# Nanobody design review: peptidase inhibitor family I36

The target is a peptidase inhibitor family I36 protein from Streptosporangiales, possibly a single domain of it.

Target sequence: MAVLAMTGLSGPATATTATAAAWECPGGYVCFYGSQNGVDKICQTAVSGAFTCNGVRSLFNNGFAAPGLDHVDLYGPSGYYFGCFHYGWAEGRYNVATGLSINIARVQWRGECPAAATEADSRLTQVS

Starting nanobody, numbered sequentially along the chain: EVQLVESGGGLVQAGGSLRLSCVASGIIVSDSIMAWYRQPPGNERDWVATIFLLRITYADSVKGRFTVSRDNAKNTLYLQMNSLEPEDTATYYCWDYRSDIWGQGTLVTVSS

In silico complex, binder last:
Amino acid sequence: MAVLAMTGLSGPATATTATAAAWECPGGYVCFYGSQNGVDKICQTAVSGAFTCNGVRSLFNNGFAAPGLDHVDLYGPSGYYFGCFHYGWAEGRYNVATGLSINIARVQWRGECPAAATEADSRLTQVS
Amino acid sequence: EVQLVESGGGLVQAGGSLRLSCVASGIIVSDSIMAWYRQPPGNERDWVATIFLLRITYADSVKGRFTVSRDNAKNTLYLQMNSLEPEDTATYYCWDYRSDIWGQGTLVTVSS
């Protein structure tokens, strides 16, 4: 016979106030955050098409390493093209310039970014 | 064990059509990330198209001419190639993302 008891040990709880891990993003998704450096995730998507994500201050394209599901084009509400974004930890993390935010209104998954459209918008900087 | 077997290649005149098949075992095609690639003679393998669930993406060079589809009952991936050009001459391969397994390929020759 086993009794499950919550024995209260009075030692310091290791349930410290853990900040949510930066850049949390499931594989195959592009994720958007309300703060720089991948903090405060507000939206994510794994599919192409319209959606609404406002107040973006950083993003992580964690797409699959499979052509056509890896890179992503991002567009704003009036069809403004932000560029084609690389994927993965080394190349797929971007900050919006301090003090600014962007709004995303459409995502288009695609193959390799064309050289001329690798990153079009100066408000976004790849995190190293 | 994952196995992919391509078929349907052959000699076709420019402007013609062919449908390639990739019969899969060891995976469920409808649940898999799969792609078509091609290797022109003496060149590197080029990506053609990728499918996952309802998402299909194409390389710019084939968009509008090639269509990917599946037959789930036969566990088979298809590549319908229309308006073929001599530049489409290549060995065509199917590929499974999760296993990183390639088929043996099927040769397509487009004559002018």

All structures and binding effects described here are computed predictions, not measurements.

## CDR1 and CDR3 beside the target's F64–L69 loop

Design 1 makes the binder swaps I28→T/I33→V/Y97→V. I28 has no steady contact, I33 rests on target F64 and L69, and Y97 lies against target A65 and A66. Judged against the running best, here the starting nanobody, predicted binding diminishes. No reliable pose emerges; the smaller side chains may cover the loop less well in this setting.

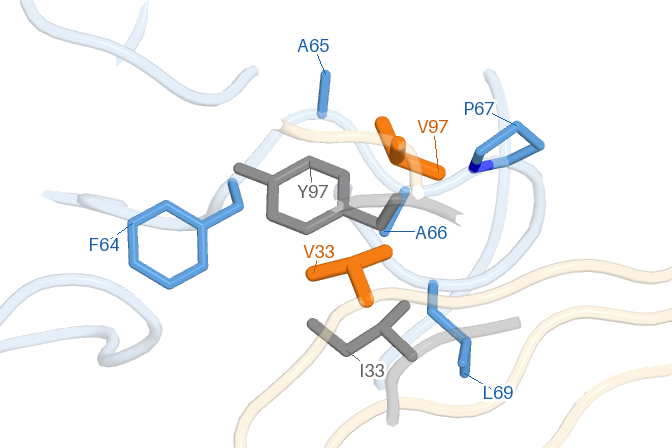
I33→V/Y97→V near target F64, A65, A66 and L69, with old side chains gray, new ones orange and target residues blue. Each close-up shows one of several predicted models, with close polar atoms joined by dashes; some don't hold up in repeat predictions, and the text doesn't count them.

Design 2 is V29→I/T57→G/R98→Q. Only T57 steadily engages the target, touching its G68 and W109 and hydrogen-bonding to the G68 backbone. Predicted binding worsens. The new contacts are uncertain, but glycine has no side chain to replace threonine's, and the other swaps may not compensate.

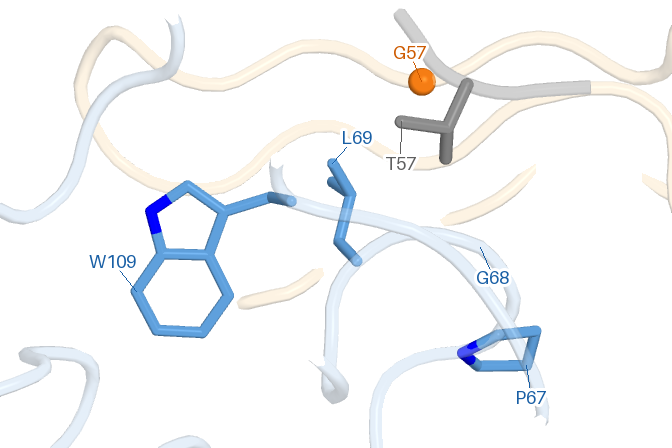
T57→G near target G68 and W109.

## CDR2 and its neighbors along the target backbone

Design 3 is I33→L/T50→D/R55→W. All three old residues touch target L69. T50 also hydrogen-bonds to the target backbone at P67, and R55 at A46. The predicted consequence for complex formation is a large loss. The pose is unresolved, though aspartate may be costly to bury, and tryptophan cannot mimic arginine's flexible hydrogen bonding.

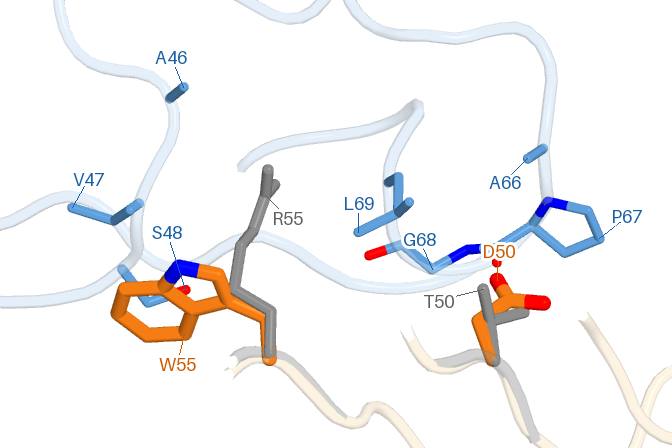
R55→W/T50→D overlaid on the earlier pose, near target A46, V47, P67 and L69.

Design 4, S32→R/T57→G/Y97→H, replaces a serine with no steady contact, the threonine on target G68 and W109, and the tyrosine on target A65 and A66. Against the running best, it confers weaker predicted binding. With no dependable pose, lost packing at 57 or 97 is only a possible cause.

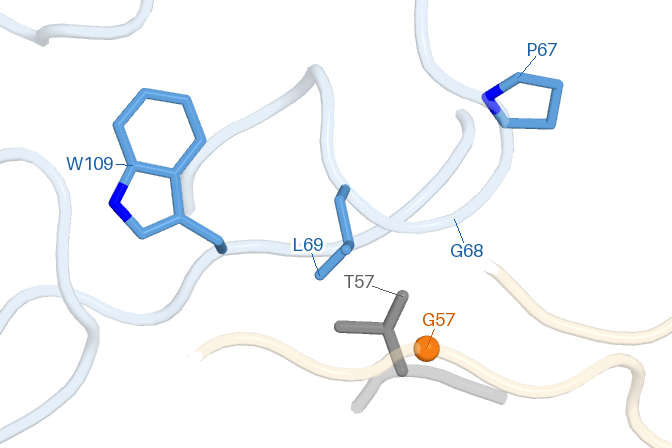
T57→G beside target P67, G68, L69 and W109.

Design 5, I33→S/T50→A/Y97→R, changes residues that together cover target F64 through P67, plus L69. Modelled binding worsens sharply. The binder cannot be placed reliably; polar groups may suit this nonpolar patch poorly, and alanine lacks threonine's hydroxyl.

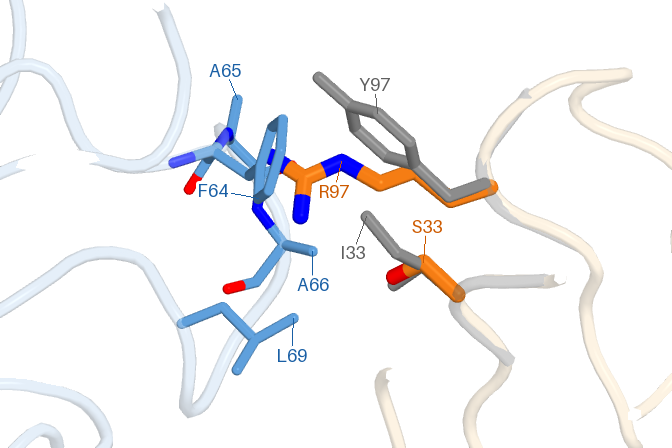
Y97→R/I33→S overlaid on the earlier pose, near target F64, A65, A66 and L69.

Design 6 is I33→F/F52→L/R55→L. I33 and F52 share target F64 and L69, while R55 reaches target A46, V47 and L69. The predicted result for complex formation is a large loss. New contacts are unresolved, but all three replacements are hydrophobic, suggesting that shape or hydrogen bonding also matters.

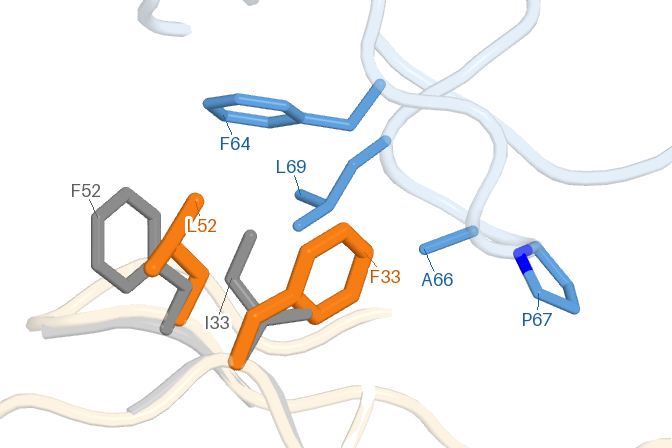
I33→F/F52→L overlaid on the earlier pose, near target F64 and L69.

Design 7, F52→Y/T57→E/Y97→G, alters the ring on target F64 and L69, the threonine bonded to target G68, and the ring on target A65 and A66. Compared with the running best, expected binding diminishes. The pose is uncertain; added charge near the backbone or lost CDR3 packing could contribute.

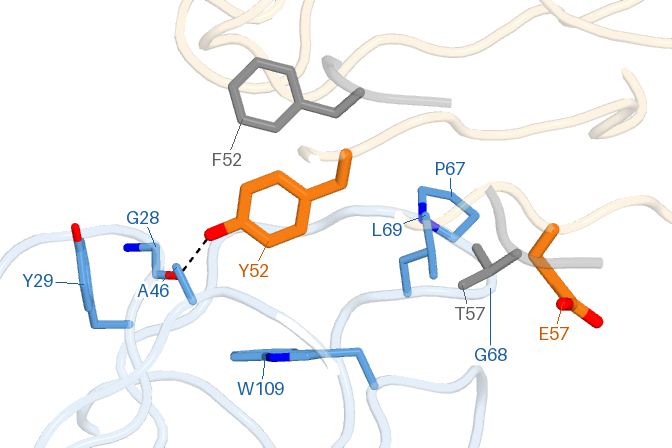
F52→Y/T57→E near target G28, Y29, G68, L69 and W109.

Design 8, I33→F/F52→R/T57→N, replaces both partners of target F64, along with the threonine on target G68 and W109. Predicted binding worsens greatly. No trustworthy pose results, perhaps because bulk at 33 and charge at 52 disrupt a nonpolar fit.

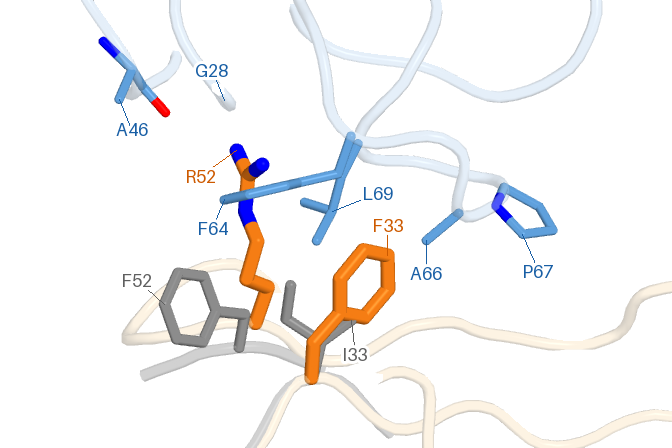
I33→F/F52→R overlaid on the earlier pose, near target F64, A66 and L69.

Design 9 is T50→V/R55→V/Y97→W. T50 and R55 bond to the target backbone at P67 and A46, and Y97 covers target A65 and A66. The computed consequence for binding is a large loss. Contacts cannot be assigned, but valine's inability to form side-chain hydrogen bonds is a plausible factor.

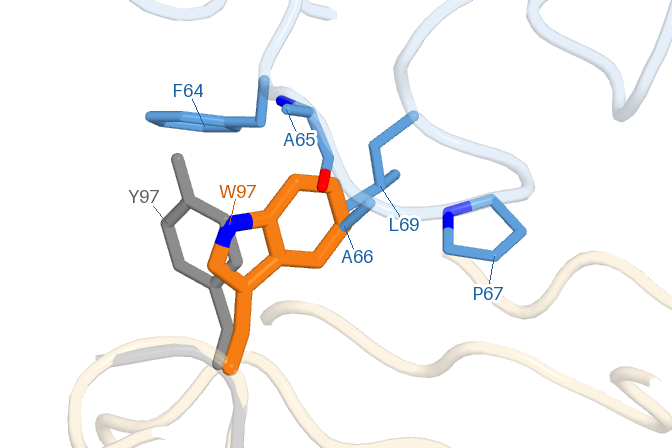
Y97→W overlaid on the earlier pose, near target A65, A66 and P67.

Design 10, T50→V/F52→L/T57→E, removes the threonines bonded to target P67 and G68 and the ring on target F64 and L69. Judged against the running best, it confers much weaker predicted binding. The pose is again unclear. Valine nearly matches threonine's shape, so the hydroxyl at 50 may matter, although that swap is not isolated.

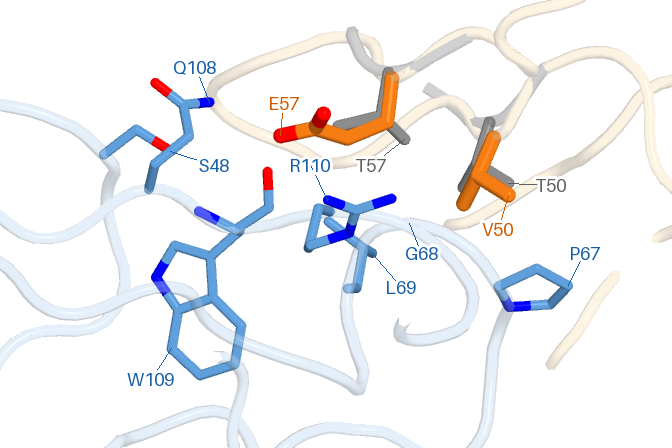
T57→E/T50→V overlaid on the earlier pose, near target P67, G68, L69 and W109.

## Around target G68, L69 and W109

Design 11 is I28→T/V29→L/T57→G. Neither CDR1 residue has a steady contact, whereas T57 meets target G68 and W109. Expected binding worsens. No reliable pose appears, and as in design 2, T57's contacts may be lost without compensation.

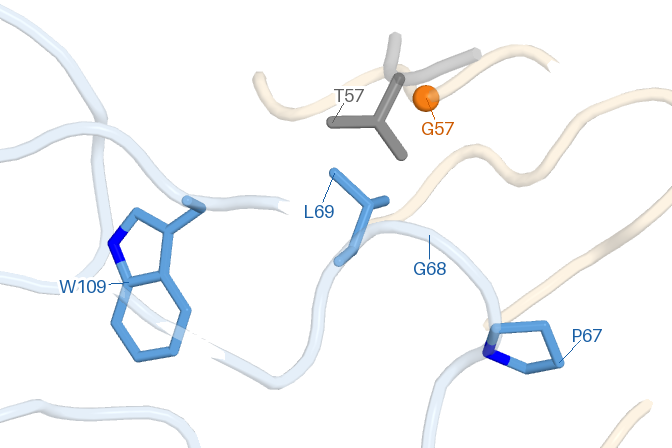
T57→G alongside target G68, L69 and W109.

Design 12, I33→V/T57→N/Y97→L, changes contacts with target F64 and L69, G68 and W109, and A65 and A66, respectively. The predicted effect on complex formation is a loss, so the starting nanobody remains the running best. Placement is uncertain; asparagine stays polar but may not reproduce threonine's geometry.

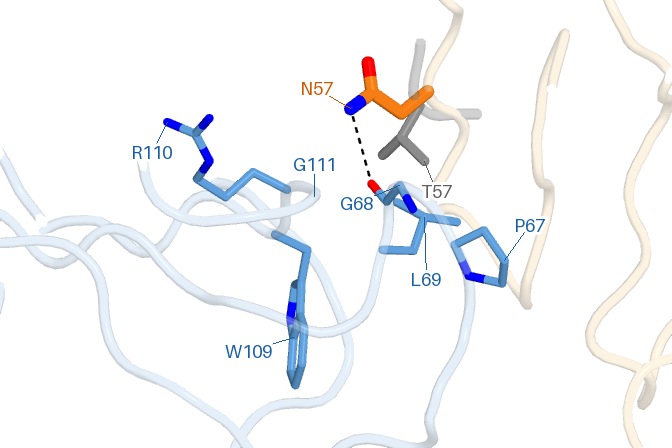
T57→N near target G68, W109, R110 and G111.

Design 13 is F52→S/T57→G/Y97→V. F52 rests on target F64 and L69, T57 on target G68 and W109, and Y97 on target A65 and A66. Against the running best, the swaps confer greatly improved predicted binding, and all three carry forward.

The pose shifts. S52 and G57 only graze target L69, while V97 sits against target A65. Binder I33 gains target A66, T50 adds packing against target P67, and L54 reaches target G28. Binder I33, W47 and R55 lose target L69, G111 and V47, respectively. Shrinking three side chains together probably lets the nanobody settle differently. T57→G and Y97→V each appear in earlier losses and F52→S is never tested alone, so the credit belongs to the combination.

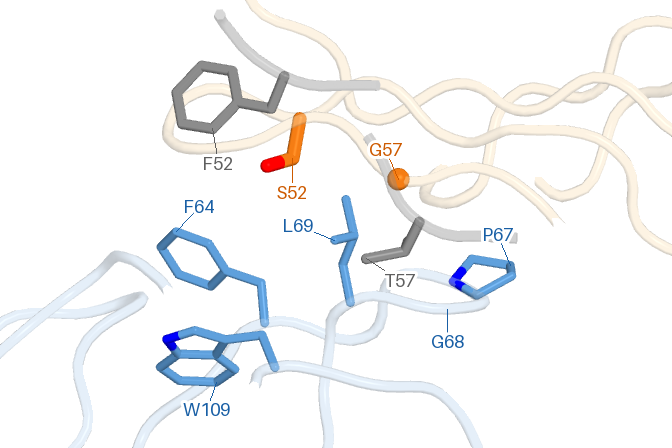
T57→G/F52→S near target F64, G68, L69 and W109.

## The periphery of the CDRs

Design 14 adds I28→T/L53→D/R98→Q, all at positions without steady target contact. Predicted binding improves, and this becomes the running best. The new residues make no steady contact either, so contacts do not explain the gain.

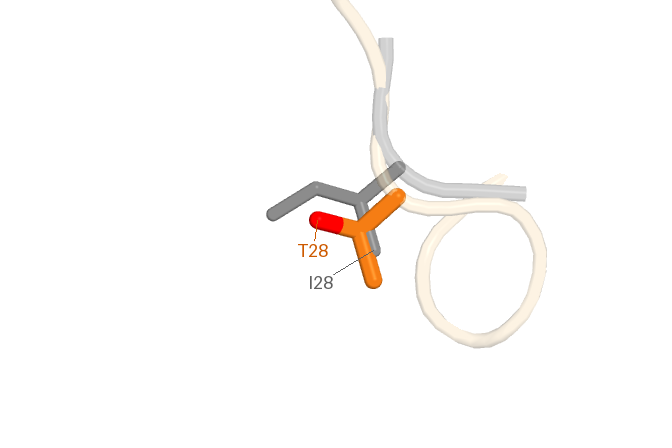
I28→T, with no target residue close enough to draw.

## CDR2 between target G28 and L69

Design 15 is T50→E/R55→K/G57→Y. T50 bonds to the target backbone at P67, R55 now does so at G28, A46 and L69, and G57 grazes target L69. The predicted consequence for complex formation is a large loss. The pose is unresolved. Lysine keeps the charge but probably cannot span arginine's hydrogen bonds, and the larger residues at 50 and 57 may crowd the loop.

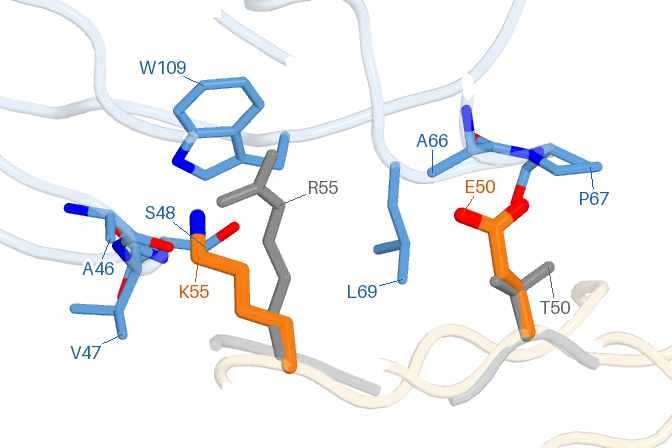
T50→E/R55→K overlaid on the earlier pose, near target A46, P67, L69 and W109.

Design 16 is L54→N/R55→H/G57→L. L54 lies against target G28, Y29 and A46, beside R55's backbone bonds, while G57 skims target L69. Judged against the running best, modelled binding diminishes steeply. New contacts are uncertain, but asparagine offers less nonpolar surface and histidine lacks arginine's reach, either of which could hurt.

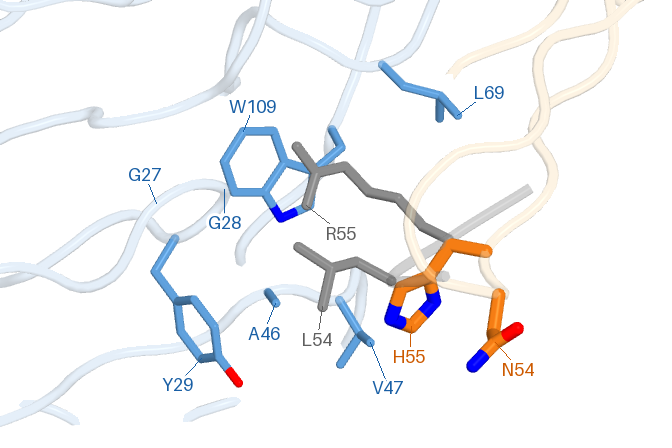
R55→H/L54→N overlaid on the earlier pose, near target G28, Y29, A46 and L69.

## The CDRs around target A65 and P67

Design 17, S32→N/S52→F/V97→Y, restores two of the starting aromatic residues and alters CDR1. Neither serine has a steady contact, while V97 touches target A65 and P67. Predicted binding worsens sharply. No dependable pose remains, consistent with the rings obstructing the shifted fit, though S32→N may contribute.

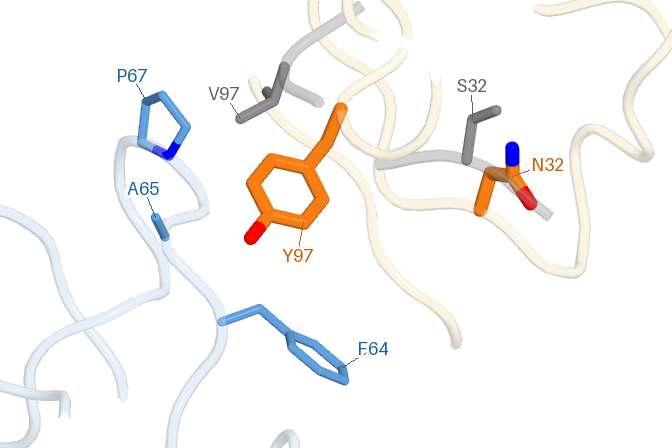
V97→Y/S32→N near target F64, A65 and P67.

## The interface as a whole

Design 14 is the overall best, carrying I28→T/F52→S/L53→D/T57→G/Y97→V/R98→Q. Its predicted binding is far better than the starting nanobody's, and its interface is modelled with moderate confidence.

Final sequence: EVQLVESGGGLVQAGGSLRLSCVASGITVSDSIMAWYRQPPGNERDWVATISDLRIGYADSVKGRFTVSRDNAKNTLYLQMNSLEPEDTATYYCWDVQSDIWGQGTLVTVSS

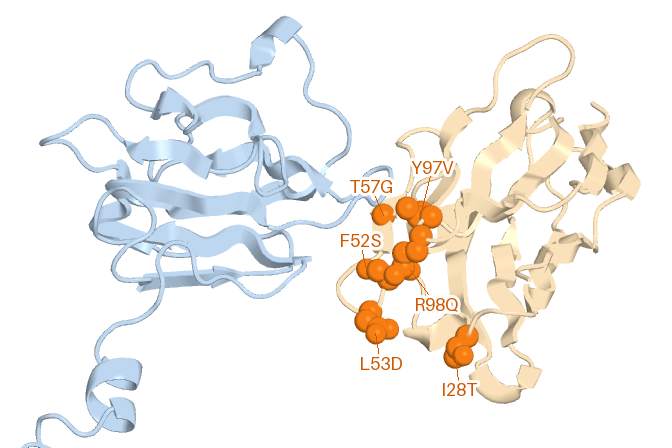
The whole final complex, with the target pale blue, the binder pale orange and side chains that differ from the start as orange spheres.

The predictions favor nonpolar cover over the target's F64–L69 loop. Binder I33 meets target F64 and A66, V97 meets target A65 and P67, and binder Y37, W47 and W95 surround that proline with aromatic rings. Binder L54 covers a second patch at target G28, Y29 and A46.

They also favor hydrogen bonds to the target backbone: from binder W47 and T50 to P67, and from binder R55 to G28, A46 and L69. Every design replacing T50 or R55 suffers a large predicted loss, and every design replacing I33 loses too, though always alongside other swaps.

The favored binder therefore keeps isoleucine at 33, threonine at 50 and arginine at 55, and takes small residues at 52, 57 and 97 as a set. The predictions argue against adopting only part of that set, returning bulk to it, or assuming that a similar shape or charge can replace a hydrogen-bonding side chain.